Mutating a minibinder against a DUF488 protein

The target is a DUF488 domain-containing protein from Alphaproteobacteria.

Target sequence: MPSVLYTVGYEGADIVHFLRTLQDCGIKRLIDIRDVPISRKRGFSKTALANALEEQGIAYIHLKALGDPKAGREAMRRGDYPAFLEIYSSHIATTEGQKALRKAVELAEESPSILLCYERSPTHCHRTVVAKEMALLTDFTVKNVGVNP

Starting minibinder: QEEEEEEEDEAEFEFDIYLYIFYIKRLLRILKQLEEEGADPATQRRRRARQRRFLPRLARQFRQALAKFRRRRFSQ

Computed backbone of the complex, before any changes:
Amino acid sequence: MPSVLYTVGYEGADIVHFLRTLQDCGIKRLIDIRDVPISRKRGFSKTALANALEEQGIAYIHLKALGDPKAGREAMRRGDYPAFLEIYSSHIATTEGQKALRKAVELAEESPSILLCYERSPTHCHRTVVAKEMALLTDFTVKNVGVNP
Amino acid sequence: QEEEEEEEDEAEFEFDIYLYIFYIKRLLRILKQLEEEGADPATQRRRRARQRRFLPRLARQFRQALAKFRRRRFSQ
Repeated sequence: MPSVLYTVGYEGADIVHFLRTLQDCGIKRLIDIRDVPISRKRGFSKTALANALEEQGIAYIHLKALGDPKAGREAMRRGDYPAFLEIYSSHIATTEGQKALRKAVELAEESPSILLCYERSPTHCHRTVVAKEMALLTDFTVKNVGVNP
Repeated sequence: QEEEEEEEDEAEFEFDIYLYIFYIKRLLRILKQLEEEGADPATQRRRRARQRRFLPRLARQFRQALAKFRRRRFSQ
């Protein structure tokens, strides 16, 4: 049975609507794929987010090795998409990246899981690459979710 | 204002094009590796089946990106 893999970005969202969106989708695990899980937006730094999710019955895990390294973030910001793709694909091809990718697959097969990053649009975010790499390893249907108001 | 929205639409679709090309190339490399590995039929069946499912999904995602771009650029 193909699993469903969700993705979400929290740009422009508040924590209350974010959590509601996750509950509406039936999410049981959030996989944080931020390189640096720190945010000035209330509720979205690692510890605060993990605590808020736990109160909702949602497990939290941070897979830093799936994060977008600084050079990749810089390439994306300047619109150099070929550079972003080469930098990020090289990063995720490392031993650590591949271990984290396989862990993400295992977790997403166990229960409804959502990949978290910042950007609202999946199109300019490394989560799109993570989702495709996971789909190369196992049969996922990917759903990109927006935060409901 | 409208010019910025058009530039953002173009940039978004440009990324979608590069992403599509990137994964087409990656699939070609995977298929080449499968041919070079030779004689593990069970592994080849599993990988080939996965590639057959991945490609239609990749193509559908790109068609959706193109349709979105056309709606934003042309009268609806």

All structures and binding outcomes here are computed predictions, not measurements.

If we mutate the binder's Leu19 to Val, we see far weaker predicted binding than in the parent, the best design so far. Leu19 sits in the binder's first helix and rests against the target's Thr128 and Lys132. Valine is shorter and branches close to the backbone, which suits a helix less well, so it may cost both reach and helical stability. The mutant has no reliable placement on the target, and Leu19 stays.

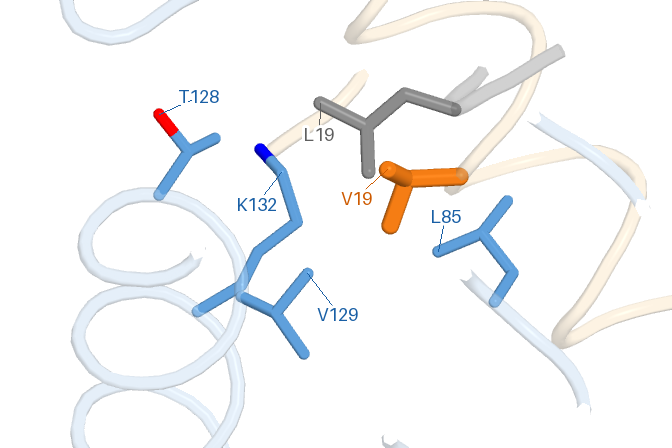
Leu19 to Val near the target's Thr128 and Lys132, with the old side chain in gray, the new one in orange and target residues in blue. Here and below, any dashes link polar atoms that lie close in one sampled model; the text counts only contacts that most of the models share.

Next come Glu14 to Tyr, Ile30 to His and Arg50 to Phe together, and the predicted verdict is a large loss. In the parent, Glu14 lies against the target's Tyr81 and Ile30 against its Leu136. Arg50, in the binder's second helix, hydrogen bonds to the target backbone at Leu136 and Leu137, which phenylalanine cannot do. That could matter, but with three changes and no trustworthy complex, we cannot assign blame. None is kept.

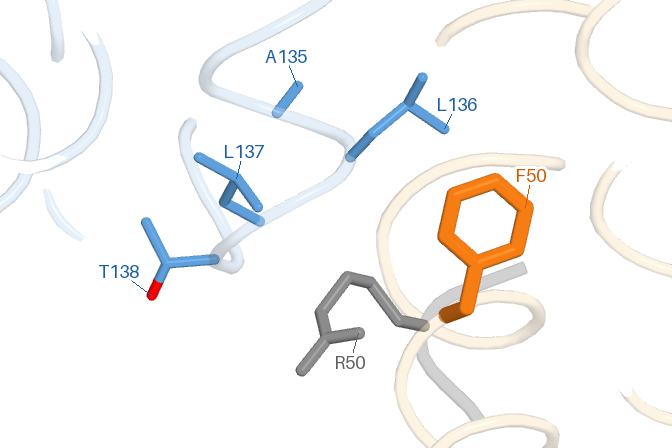
Arg50 to Phe, laid onto the parent's pose, near the target's Leu136, Leu137 and Thr138.

In the modelled complex, the mutant with Ala11 to Arg and Phe22 to Tyr binds far less favorably than the parent. Ala11 hydrogen bonds through its backbone to the target's Tyr81 and His124, while Phe22 sits against the target's Leu85 and Ser89. The mutations add a long charged side chain at one site and a hydroxyl at the other. The binding mode becomes uncertain, this pair alone cannot tell us why, and the parent stands.

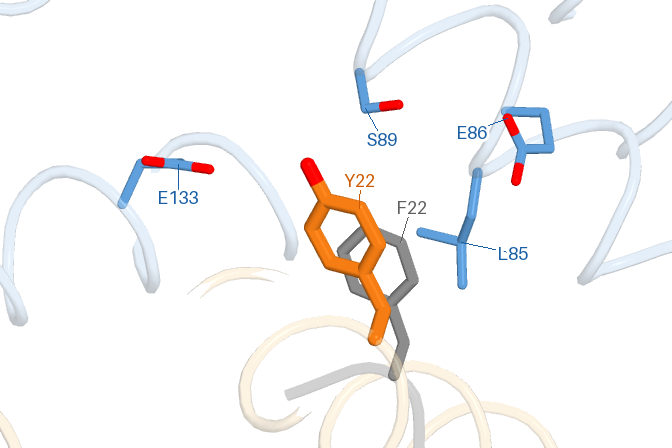
Phe22 to Tyr near the target's Leu85, Glu86, Ser89 and Glu133.

According to the model, Pro41 to Gln leaves binding about the same. This position in the second helix makes no lasting contact with the target as either residue, which probably explains the indifference. We keep the proline.

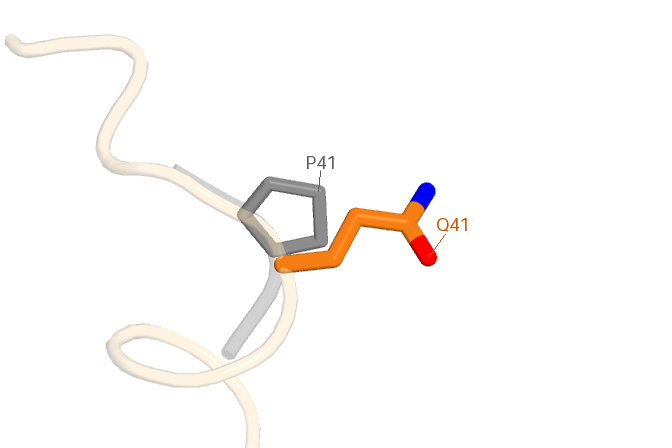
Pro41 to Gln, with no target residue close enough to draw.

With Phe15 to Lys and Leu27 to Lys, predicted binding deteriorates sharply. The binder's Phe15 nestles among the target's Met76, Tyr81, Phe84, Thr123 and His124, whereas Leu27 only grazes the target's Leu136. Putting a charge in place of a ring in those largely hydrophobic and aromatic surroundings is the likelier culprit, though the two mutations are not separated. The model cannot settle on a complex, and both are dropped.

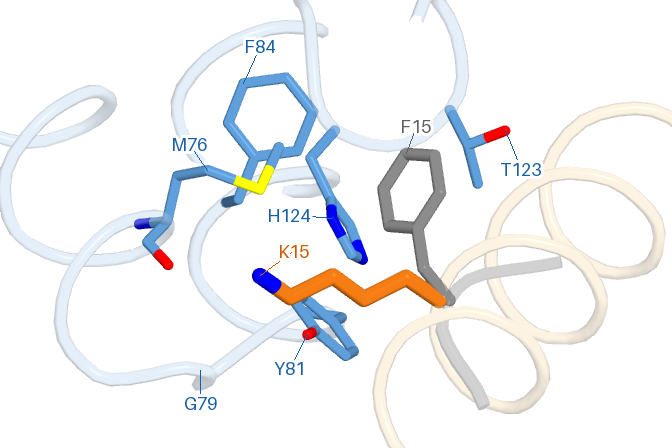
Phe15 to Lys, laid onto the parent's pose, among the target's Met76, Tyr81, Phe84, Thr123 and His124.

If we introduce Phe22 to Tyr by itself, we get much weaker predicted binding, with no dependable docking position. The hydroxyl alone is therefore enough to upset this parent, and could account for the earlier loss alongside Arg11. Perhaps a polar tip is less comfortable than a plain ring beside the target's Leu85 and Ser89. Phe22 stays.

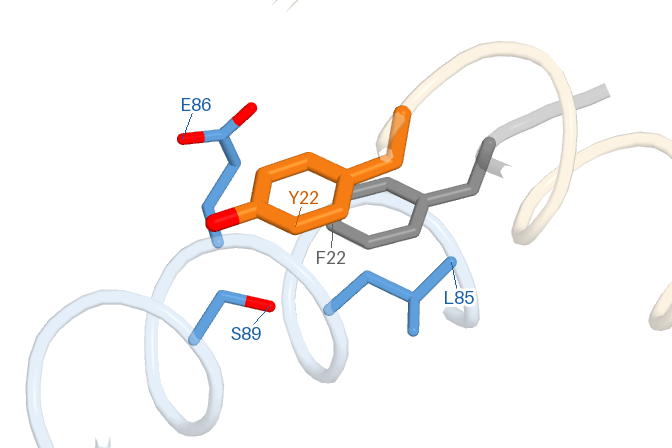
Phe22 to Tyr beside the target's Leu85, Glu86 and Ser89.

For Arg26 to Lys, the predicted verdict is a loss. Like the arginine, the lysine forms a salt bridge with the target's Glu133 and leans on its Leu136, although farther along the helix the binder's Phe15 loses touch with the target's His124. The local contacts do not explain the drop. Arginine's broad, flat head may simply engage the glutamate better, and it is retained.

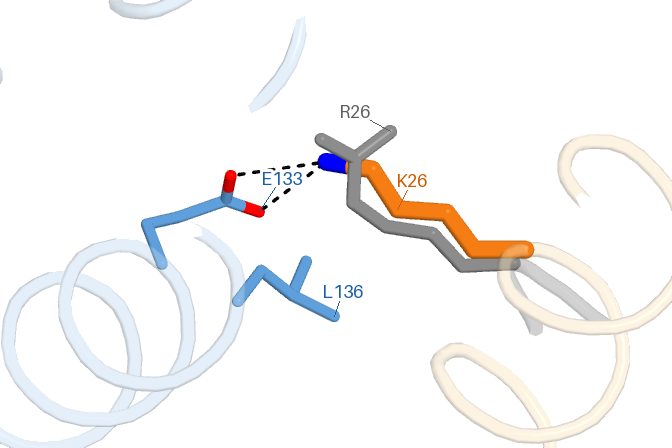
Arg26 to Lys with the target's Glu133 and Leu136.

In the modelled complex, the Ala11 to Trp mutant binds far less favorably than the parent. Alanine's backbone lies close enough to the target's Tyr81 and His124 to hydrogen bond, and a wide, rigid indole may be hard to accommodate there. No convincing complex emerges to check this against, and the mutation is discarded.

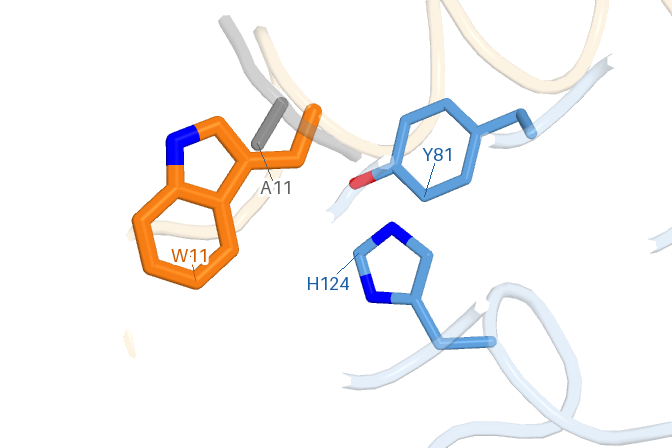
Ala11 to Trp, laid onto the parent's pose, near the target's Tyr81 and His124.

According to the model, Asp16 to Met with Arg57 to His leaves binding essentially unchanged. Met16 lies against the target's Thr123, which the aspartate only brushed. His57 gives up arginine's salt bridge to the target's Asp139 and just skims Thr141 and Val142, while the binder's Phe15 again loses the target's His124. A gain and a loss may be cancelling, or neither may matter much. The parent is unchanged.

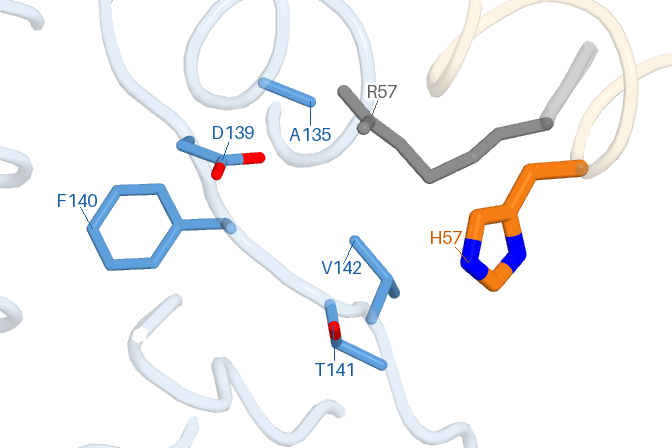
Arg57 to His near the target's Asp139, Thr141 and Val142.

Combine Ala11 to Arg, Phe22 to Tyr and Arg26 to Lys, and predicted binding deteriorates, though less than with Tyr22 alone. Arg11 keeps the backbone hydrogen bond to the target's Tyr81 but not to His124, and Tyr22 and Lys26 keep their predecessors' partners. The binder's Phe15 trades the target's His124 for Thr128, and its Ile30 comes away from Leu136. Tyrosine can evidently fit at position 22, so a simple clash is a poor explanation for its earlier results, and the effects of these mutations do not just add up. We keep none of them.

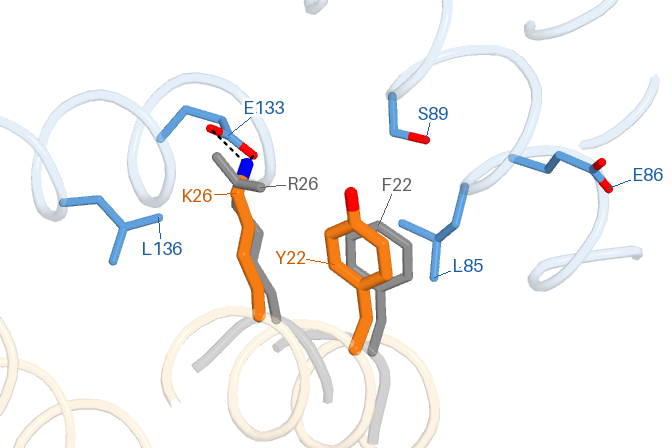
Phe22 to Tyr and Arg26 to Lys with the target's Leu85, Ser89, Glu133 and Leu136.

If we introduce Tyr18 to Trp and Arg26 to His, we see far weaker predicted binding. The parent's Tyr18 lies against the target's Tyr81 and Pro82, and tryptophan puts a larger ring there. Histidine at 26 is shorter than arginine and mostly uncharged, a poor substitute in the salt bridge to the target's Glu133. Either change could be why the complex is no longer well defined, and both are set aside.

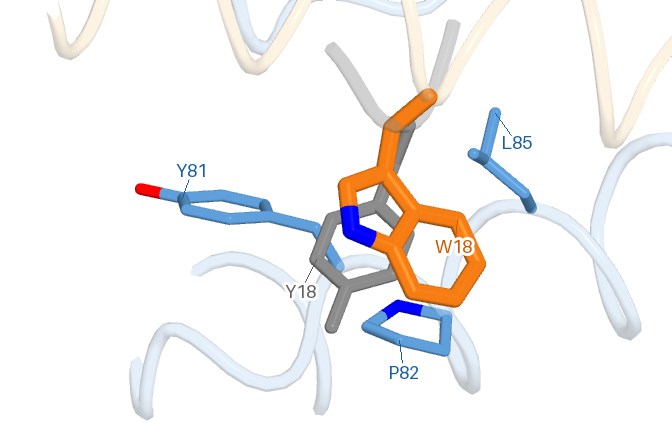
Tyr18 to Trp near the target's Tyr81, Pro82 and Leu85.

For Ala11 to Arg, Tyr23 to Phe and Gln51 to Leu together, the predicted verdict is a gain. Phe23 loses tyrosine's hydrogen bond to the target's Glu133, but still lies against Lys132, Glu133 and Leu136 and now also touches Val129. A plain ring may suit the greasy parts of these side chains. Arg11 retains only the backbone bond to the target's Tyr81, and Leu51 makes no consistent contact where glutamine grazed the target's Leu136. No mutation can take the credit alone, and all three go into the new parent.

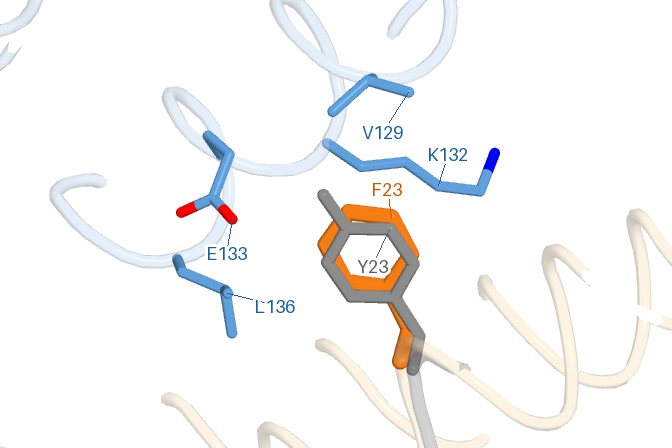
Tyr23 to Phe with the target's Val129, Lys132, Glu133 and Leu136.

In the modelled complex, the mutant with only Arg26 to His binds far less favorably than this new parent and has no reliable pose. Histidine probably lacks the reach and charge to pair with the target's Glu133 while covering Leu136. That fits the milder loss with lysine, which preserves the salt bridge, and it means Trp18 need not have caused the earlier drop. Arg26 stays.

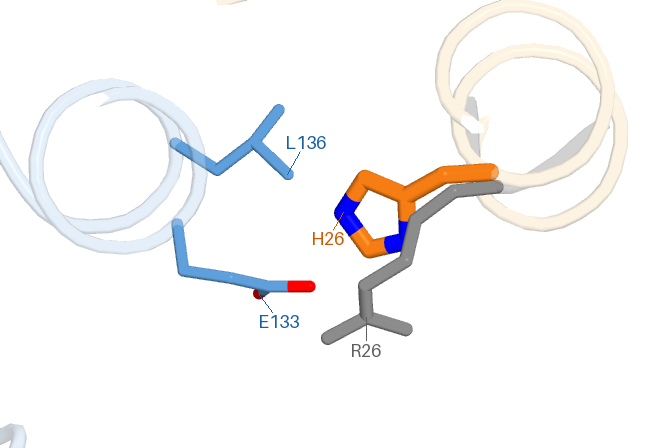
Arg26 to His, laid onto the parent's pose, near the target's Glu133 and Leu136.

According to the model, Asp16 to Met with Tyr18 to His increases binding. His18 meets the target's Tyr81 and Pro82 as tyrosine did, and this time Met16 only brushes the target's Thr123. Elsewhere, the binder's Phe15 picks up the target's Thr128, while Arg11 loses its bond to Tyr81, Leu19 leaves Thr128 and Phe23 leaves Val129. These shifts do not readily explain the gain. Methionine favors helices more than aspartate does, which might help, but neither mutation is tested alone. Both are carried forward.

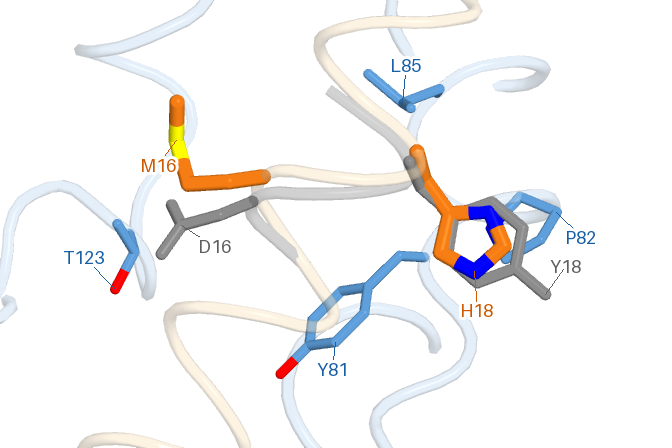
Tyr18 to His and Asp16 to Met with the target's Tyr81, Pro82 and Thr123.

With Gln61 to Asp, predicted binding improves over the parent. Glutamine, in the second helix, hydrogen bonds to the target's Lys132, and aspartate turns that contact into a salt bridge. Since this is the only mutation, the gain belongs to it, most likely because a negative charge complements the lysine. Asp61 joins the parent.

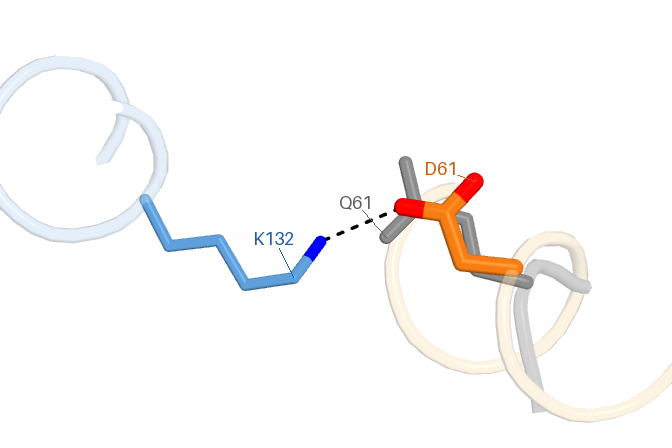
Gln61 to Asp with the target's Lys132.

If we introduce Ala42 to Arg, we see predicted binding hold about steady. Like neighboring position 41, this site makes no persistent contact with the target before or after, so the added charge presumably has nothing to engage. Ala42 stays.

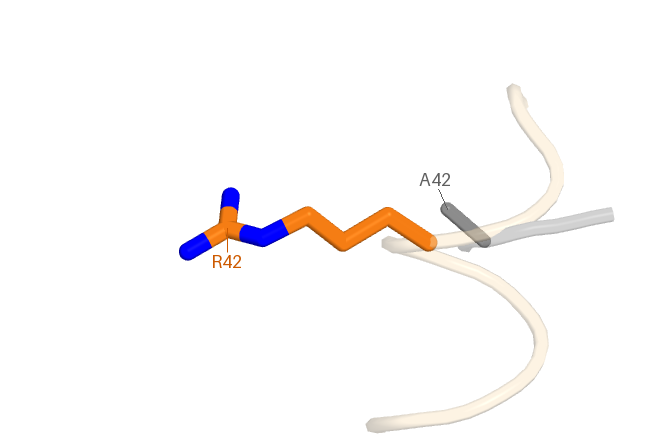
Ala42 to Arg, with no target residue near enough to draw.

The best design overall carries Ala11 to Arg, Asp16 to Met, Tyr18 to His, Tyr23 to Phe, Gln51 to Leu and Gln61 to Asp. It is predicted to bind far better than the starting minibinder, with a confidently modelled interface.

Final minibinder: QEEEEEEEDEREFEFMIHLYIFFIKRLLRILKQLEEEGADPATQRRRRARLRRFLPRLARDFRQALAKFRRRRFSQ

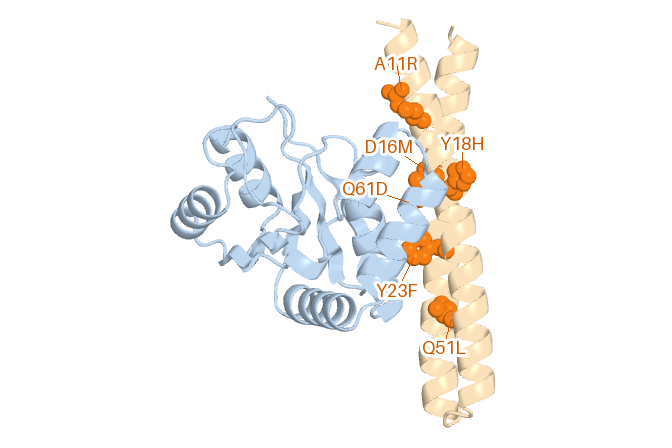
The final complex, with the target in pale blue, the binder in pale orange and side chains that differ from the start as orange spheres.

For this target, the predictions favor a row of rings and hydrophobic side chains along the binder's first helix. Phe15 sits among the target's Met76, Tyr81, Phe84, Thr123 and Thr128, His18 against its Tyr81 and Pro82, and Phe22 against its Leu85 and Ser89. The binder's Leu19, Phe23 and Ile30, with Phe54 and Leu58 from the second helix, cover the target helix that bears Lys132 and Leu136, while Arg50 lies over that helix's end.

Around this packing, the predictions favor matched charges: arginine at binder position 26 for the target's Glu133, and aspartate at 61 for its Lys132. The binder's Arg53 and Arg57 pair with the target's Asp139, though Arg57 is replaced at no net predicted cost when Met16 comes with it.

The mutations to avoid, each predicted to weaken binding on its own, are valine at binder position 19, tyrosine at 22, lysine or histidine at 26, and tryptophan at 11, where arginine is tolerated. Lysine at 15 and phenylalanine at 50 are suspect, but appear only alongside other changes. The mutations tried at 41 and 42, away from the target, make little predicted difference.